A phenylalanine sits in a loop near the end of this target, a pleckstrin homology (PH) domain-containing protein from Kutzneria, and the helices of a 66-residue minibinder gather around its ring.

The target sequence: MRGIHERLLTETLVPELAPGERLELLGQASVSTTSMREQIGIAVATAVLTGGMMAGTVAPSTIYLALTDHRLLLVQPGVTLRRSKVIASIPRRLIMLSGLKRGPLKVRFKLAVDGEPLVINVAFIFAKADGMRFAEALAG

The starting binder: HSFLSFKERQFPALKAFIAKNPELRSKSAKEISDAFIDALNSDGDEDPALTAEVRGDLKEFEPYFQ

The predicted pose of the binder on its target:
């Protein structure tokens, strides 16, 4: 049985899911984003994912990741798990994983989103098993 | 579990690291800490801020290295 924190976060996320959509993985990662706005001059997706930051790499922050059978949800942790907020929703079919690195204490990878000038940098630090589960699921 | 604070995840990871590298039990606290930091950075993408935070936390964990 999953821990109380995973259950509570799951309950908080269920209302965000479409009918029949299934939650497959939950995790906590250090996430930063790199915008390619300079190449395109548009940062709408970047602004949503970075909280309004322009081109460049935003400093890493702790983000909850929720993978469903349809999409990846980036969830900003709240002061309590019930106050956590979905800040991005990315269809799985648009995600391309690259740069997977497996160390003894961390797993990290990059996610590109088809049609967006954006790279999401993900690091599972002291959480390798979760990092590998996400990488395997997202690599397809 | 995966939703523990950074420090709370670190201590179980340190214990597992020492269990997997039992030769470290006869080493100094500095040698154990340096080995853990090397393992953290072994993928070649070093993060000085992460390294500093972990090294600070390891000072708290030194009584448990033995």
């Amino acid at each position: 049985m999953r821990g109380i924190h995973e259950r509570l976060l799951t309950e908080t996320l269920v209302p965000e899911l479409a009918p029949g959509e299934r939650l497959e993985l939950l995790g906590q990662a250090s996430v930063s984003t790199t915008s390619m706005r300079e190449q395109i001059g548009i940062a709408v997706a970047t602004a949503v994912l970075t909280g309004g930051m322009m081109a460049g790499t935003v400093a890493p922050s702790t983000i909850y990741l929720a993978l469903t059978d349809h999409r990846l949800l980036l969830v900003q942790p709240g002061v309590t798990l019930r106050r956590s907020k979905v800040i991005a929703s990315i269809p799985r079919r648009l995600i391309m994983l690259s740069g997977l690195k497996r160390g003894p204490l961390k797993v990290r990878f990059k996610l590109a989103v088809d049609g967006e000038p954006l790279v999401i940098n993900v690091a599972f630090i002291f959480a390798k098993a979760d990092g590998m589960r996400f990488a395997e699921a997202l690599a397809g | 579990h995966s939703f523990l604070s950074f420090k709370e995840r670190q201590f179980p990871a340190l214990k597992a690291f020492i269990a997997k590298n039992p030769e470290l039990r006869s080493k100094s606290a500095k040698e154990i800490s340096d080995a853990f930091i090397d393992a953290l950075n072994s993928d070649g993408d070093e993060d000085p801020a992460l390294t500093a935070e972990v090294r600070g936390d390891l000072k708290e964990f030194e009584p448990y290295f033995q």

That phenylalanine is the target's F126, part of a greasy patch with P104, L105 and I125. Nearby are the target's positively charged K106 and R108. Every structure and change in binding described here is a prediction, and none has been measured. Each candidate carries one edit to the parent sequence, meaning the best design so far, and is compared with it.

We begin with F3→W, in the binder's opening loop, where the phenylalanine nestles against the target's H5, E6, L9, G27, Q28 and Y64. Introducing it is predicted to lower binding sharply. No reliable bound structure emerges, but a plausible reading is that tryptophan's double ring is too large for this niche.

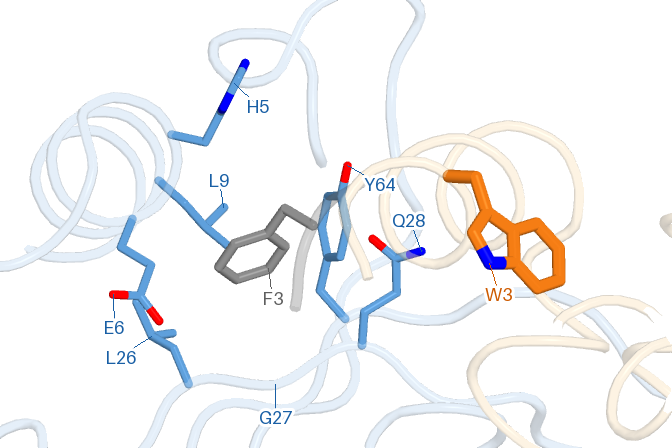
F3→W laid onto the parent's pose near target H5, E6, L9, Q28 and Y64, with the old side chain in gray, the new one in orange and the target's residues in blue. Each close-up shows one of several predicted models, with close polar atoms joined by dashes; the text goes by what most predictions agree on, which may be fewer bonds.

A39→F enlarges a residue in the binder's third helix that rests on the target's P104 and L105. Carrying it, the binder is expected to form a much weaker interaction, and its placement becomes uncertain. Alanine probably lets the helix lie close to the target, leaving no room for a ring.

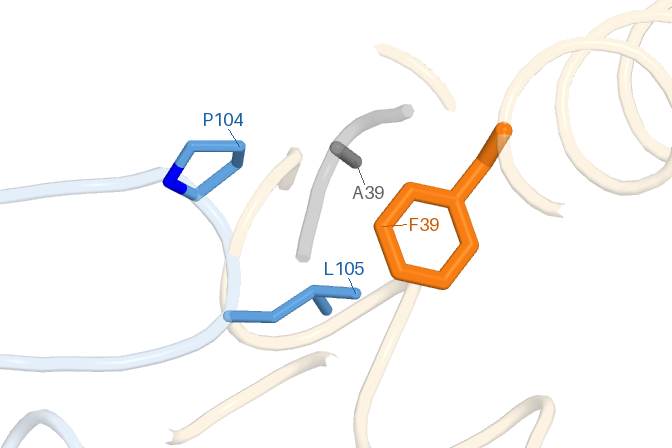
A39→F laid onto the parent's pose, with target P104 and L105.

H1→L changes the binder's first residue, which only grazes the target's H5. Compared with the parent sequence, it produces about the same predicted binding. The leucine settles against the target's R2, though a contact at a loose chain end may be worth little. The histidine stays.

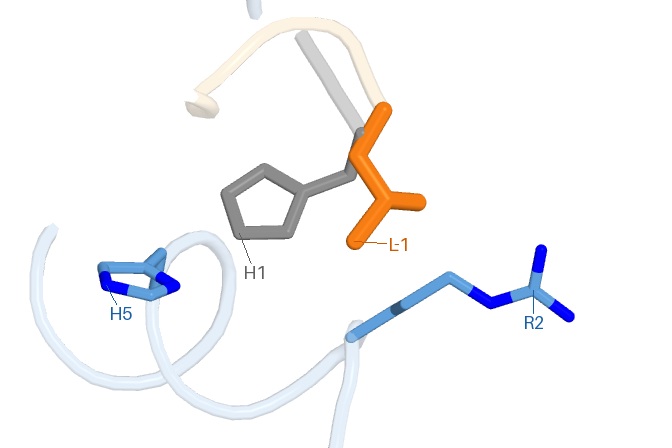
H1→L, with target R2 and H5.

F36→M replaces a ring in the third helix that presses on the target's L105 and F126. This candidate underperforms the parent sequence in the prediction, with no dependable pose to inspect. Methionine is hydrophobic too, but its flexible chain may be a poor substitute for a broad, rigid face.

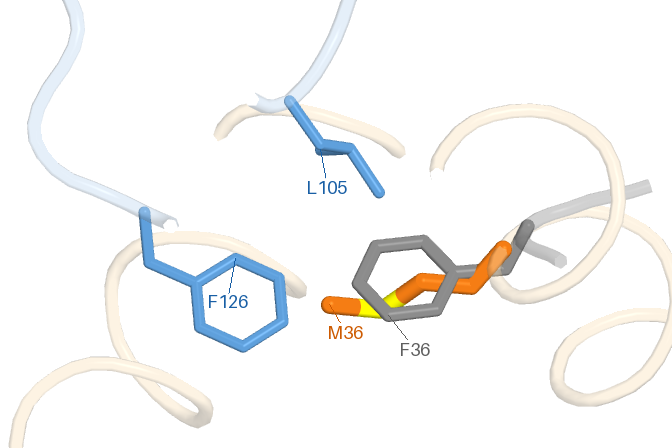
F36→M, with target L105 and F126.

D45→E lengthens an acid in the loop after the third helix. The aspartate lies against the target's R108, makes a salt bridge with it, and shares a backbone hydrogen bond with K106. The edit is predicted to leave binding essentially intact. Glutamate loses the backbone bond but keeps the packing and salt bridge, suggesting that charge matters more here than exact length. The parent keeps D45.

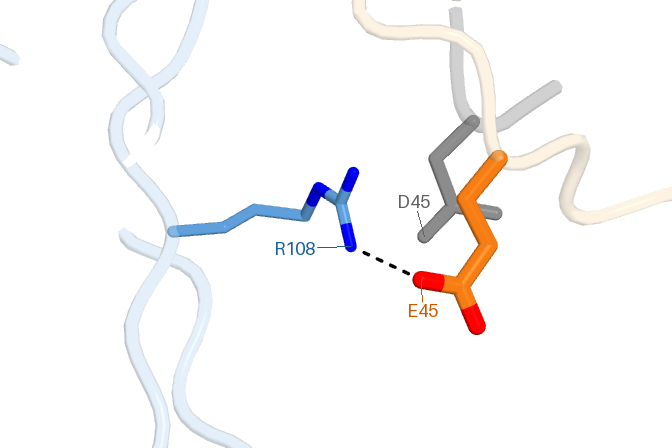
D45→E, with target R108.

Q10→N shortens a side chain in the first helix that leans on the target's F126. With it, the modelled interaction is far weaker, and the binder finds no convincing position. The amide survives the edit, so the likely trouble is lost reach, along with asparagine's poorer fit to a helix.

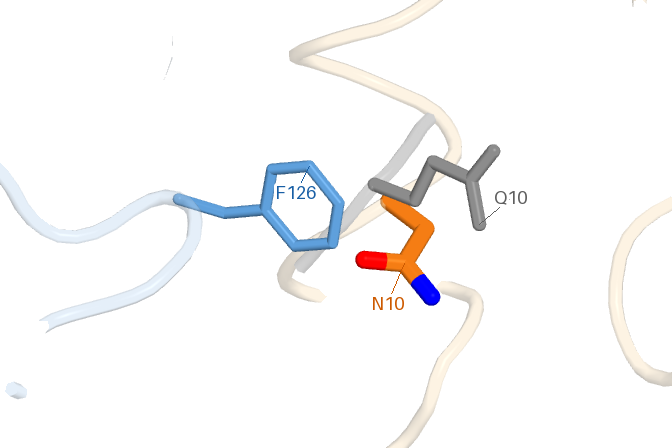
Q10→N, with target F126.

L4→G removes an opening-loop side chain that hardly meets the target's Q28. The result is tighter predicted binding. The glycine makes a backbone hydrogen bond with Q28, perhaps because a more flexible loop can draw closer to that strand. G4 joins the parent sequence.

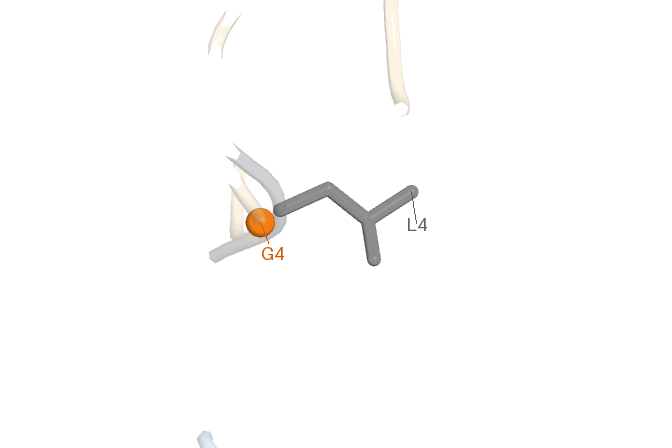
L4→G, with no target residue close enough to be drawn.

D43→E extends a loop aspartate that makes salt bridges with the target's K106 and R108 and also rests on R108. In the computed comparison, it falls behind the parent sequence. The glutamate lies against the target's K101 and G103 instead, hydrogen bonding to the G103 backbone, while the binder's S42 comes to rest on P104. These contacts apparently fail to repay the lost salt bridges.

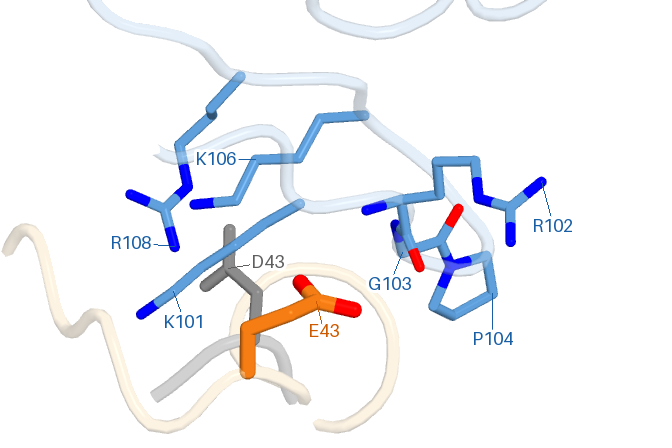
D43→E, with target K101, G103, K106 and R108.

L40→V trims a third-helix residue that sits on the target's L105 and F126 and has a backbone hydrogen bond with K106. Introducing it is expected to lower binding. Valine keeps those contacts, although the binder's F6 loses touch with the target's I125. A shorter side chain, branched near the backbone, may fill the space less well and suit the helix less.

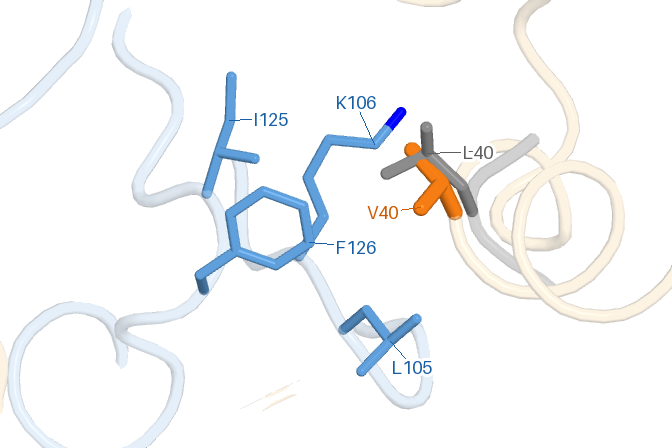
L40→V, with target L105, K106, I125 and F126.

N41→Q lengthens a loop residue that just brushes the target's K106. Carrying it, the binder is predicted to interact far more weakly, and no trustworthy complex results. So faint a contact does not explain the drop. Asparagine can adopt backbone angles that are costly for glutamine, so it may be shaping the loop.

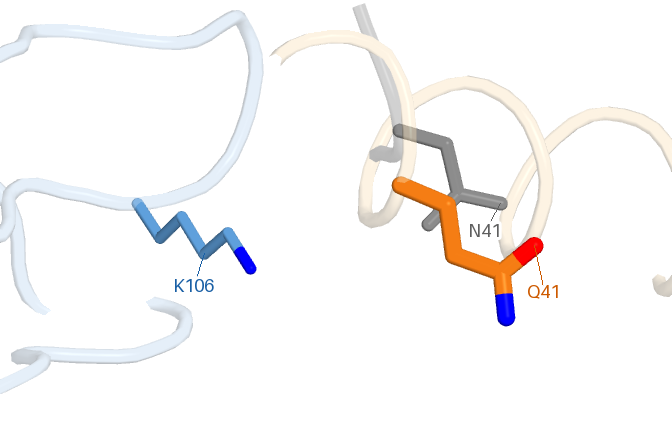
N41→Q, with target K106.

S42→D adds a negative charge to the same loop, where the serine scarcely reaches the target's P104. Against the parent sequence, this gives tighter modelled binding. The aspartate rests on P104 and forms a salt bridge with R108, a likely source of the gain.

Other contacts shift too. The binder's D45 takes over from D43 in pairing with the target's K106, and H1 meets R2, while the binder's F6 and L40 slip away from F126 and L105 respectively. D42 is carried forward.

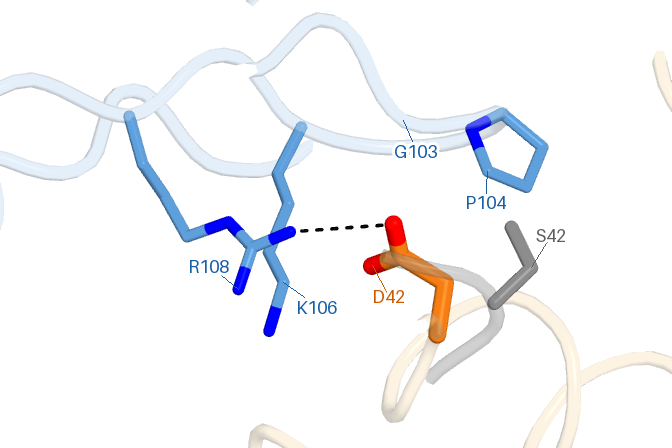
S42→D, with target P104, K106 and R108.

D43→I puts a hydrophobic side chain in place of an aspartate that now pairs with the target's K101. The candidate is predicted to underperform the parent sequence by a wide margin, and its pose is unresolved. Lost charge may be part of the reason, but glutamate also fell short here, so aspartate's compact shape probably matters as well.

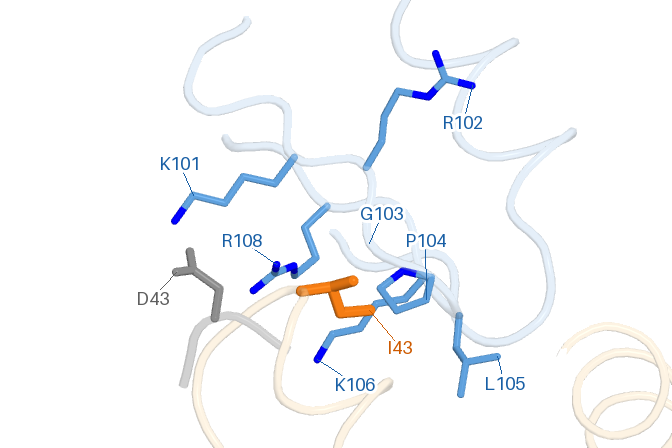
D43→I laid onto the parent's pose, with target K101, K106 and R108.

F6→L swaps out a first-helix ring that currently touches the target's I125. Introducing it is predicted to raise binding. The leucine lies against F126 instead, and the binder's S2 gains a backbone hydrogen bond with the target's Q28. The smaller side chain may let both the helix and the opening loop seat more comfortably. L6 enters the parent sequence.

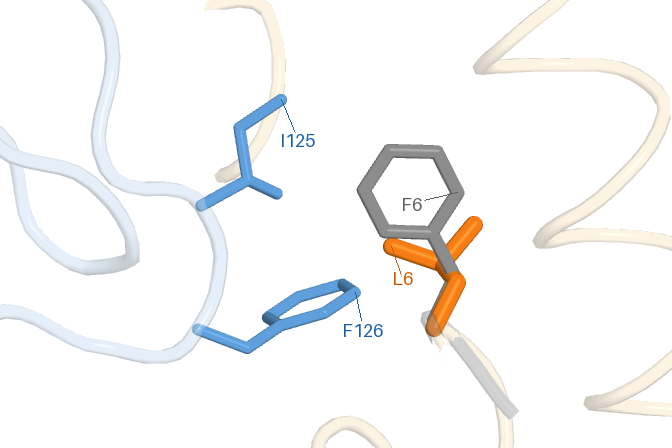
F6→L, with target I125 and F126.

R9→F replaces a first-helix arginine that donates a hydrogen bond to the backbone of the target's I125. The binder carrying it forms a weaker computed interaction. The ring contacts the target's Q28 and F126, but the bond to I125 is gone, and the binder's S2 loses its hydrogen bonds and packing with Q28. The new hydrophobic contact seems a poor trade for those polar ones.

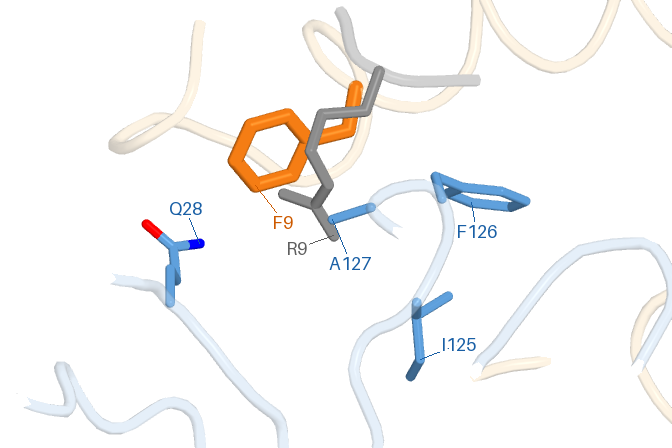
R9→F, with target Q28, I125 and F126.

F36→L tries a branched side chain in place of the ring spanning the target's L105 and F126. It produces looser predicted binding than the parent sequence. Leucine still touches L105 but no longer reaches F126. Taken with the methionine result, this suggests that the position needs the size and shape of an aromatic ring.

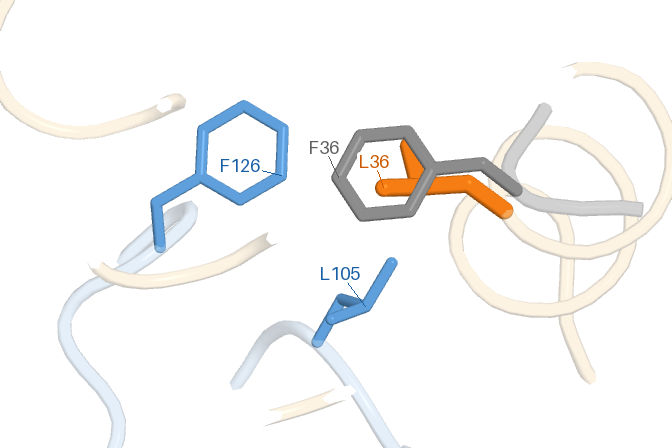
F36→L, with target L105 and F126.

D45→R reverses the charge of a residue that has salt bridges with the target's K106 and R108, plus a backbone bond to the former and packing on the latter. In the prediction, it trails the parent sequence badly and has no credible pose. Repulsion between positive charges is the likely cause, consistent with glutamate being tolerated here.

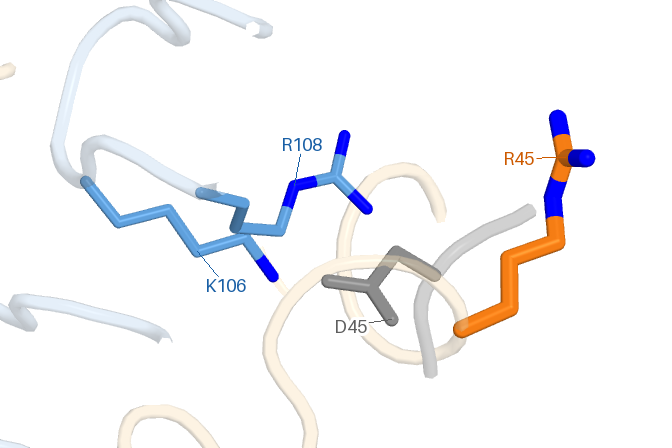
D45→R laid onto the parent's pose, with target K106 and R108.

R9→I exchanges the arginine bonded to the target's I125 backbone for a compact hydrophobic residue. Introducing it is expected to lower binding. Isoleucine touches F126, but its side chain cannot hydrogen bond, and the binder's S2 again lets go of Q28. Since phenylalanine does much the same, the arginine may help hold the opening loop in place.

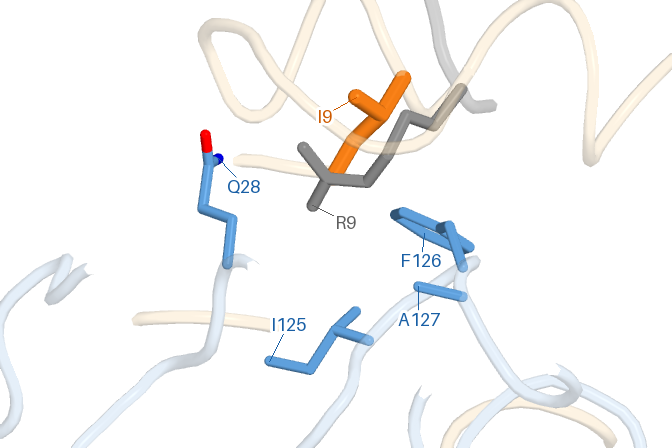
R9→I, with target Q28, I125 and F126.

The best design overall combines L4→G, S42→D and F6→L. It is predicted to bind far better than the starting binder, and its interface is modelled with confidence.

Its sequence: HSFGSLKERQFPALKAFIAKNPELRSKSAKEISDAFIDALNDDGDEDPALTAEVRGDLKEFEPYFQ

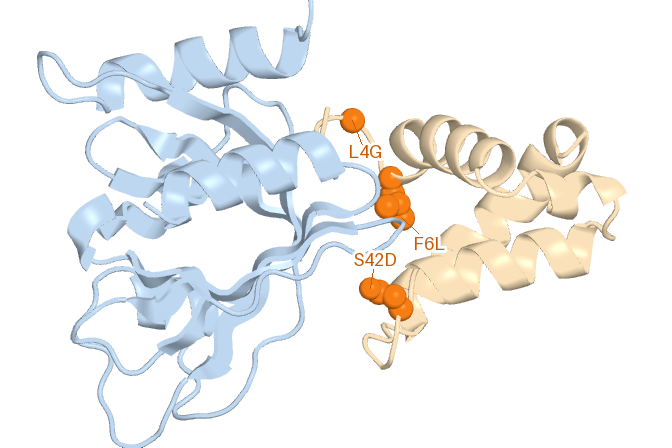
The whole final complex, with the target in pale blue, the binder in pale orange and the side chains that differ from the start as orange spheres.

What the predictions favor against this target is, first, a closely fitted surround for F126. The binder supplies it with L6, Q10, A13, F36, L40 and V54, with A39 on the target's P104 and L105, and L50 on I125. The preferred choices are an aromatic ring at 36, leucine at 6 and 40, glutamine's reach at 10 and a small residue at 39. The binder's A13, L50 and V54 were never varied.

In the opening loop, the predictions favor phenylalanine at 3 for the niche by the target's L9 and Y64, and glycine at 4 for a backbone bond to Q28. The binder's S2 ends up hydrogen bonded to the target's Q28 and D130, while position 1 tolerates leucine. Close by, position 9 does best with arginine, which can bond to the I125 backbone.

Facing the target's K106 and R108, the predictions favor an acidic loop, with aspartate at 42 and either acid at 45. The binder's N41 and D43 are best kept, even though neither makes a notable contact in the final model. The things to avoid are extra bulk at 3 or 39, smaller side chains at 10, 36 or 40, hydrophobic replacements at 9 or 43, and positive charge at 45.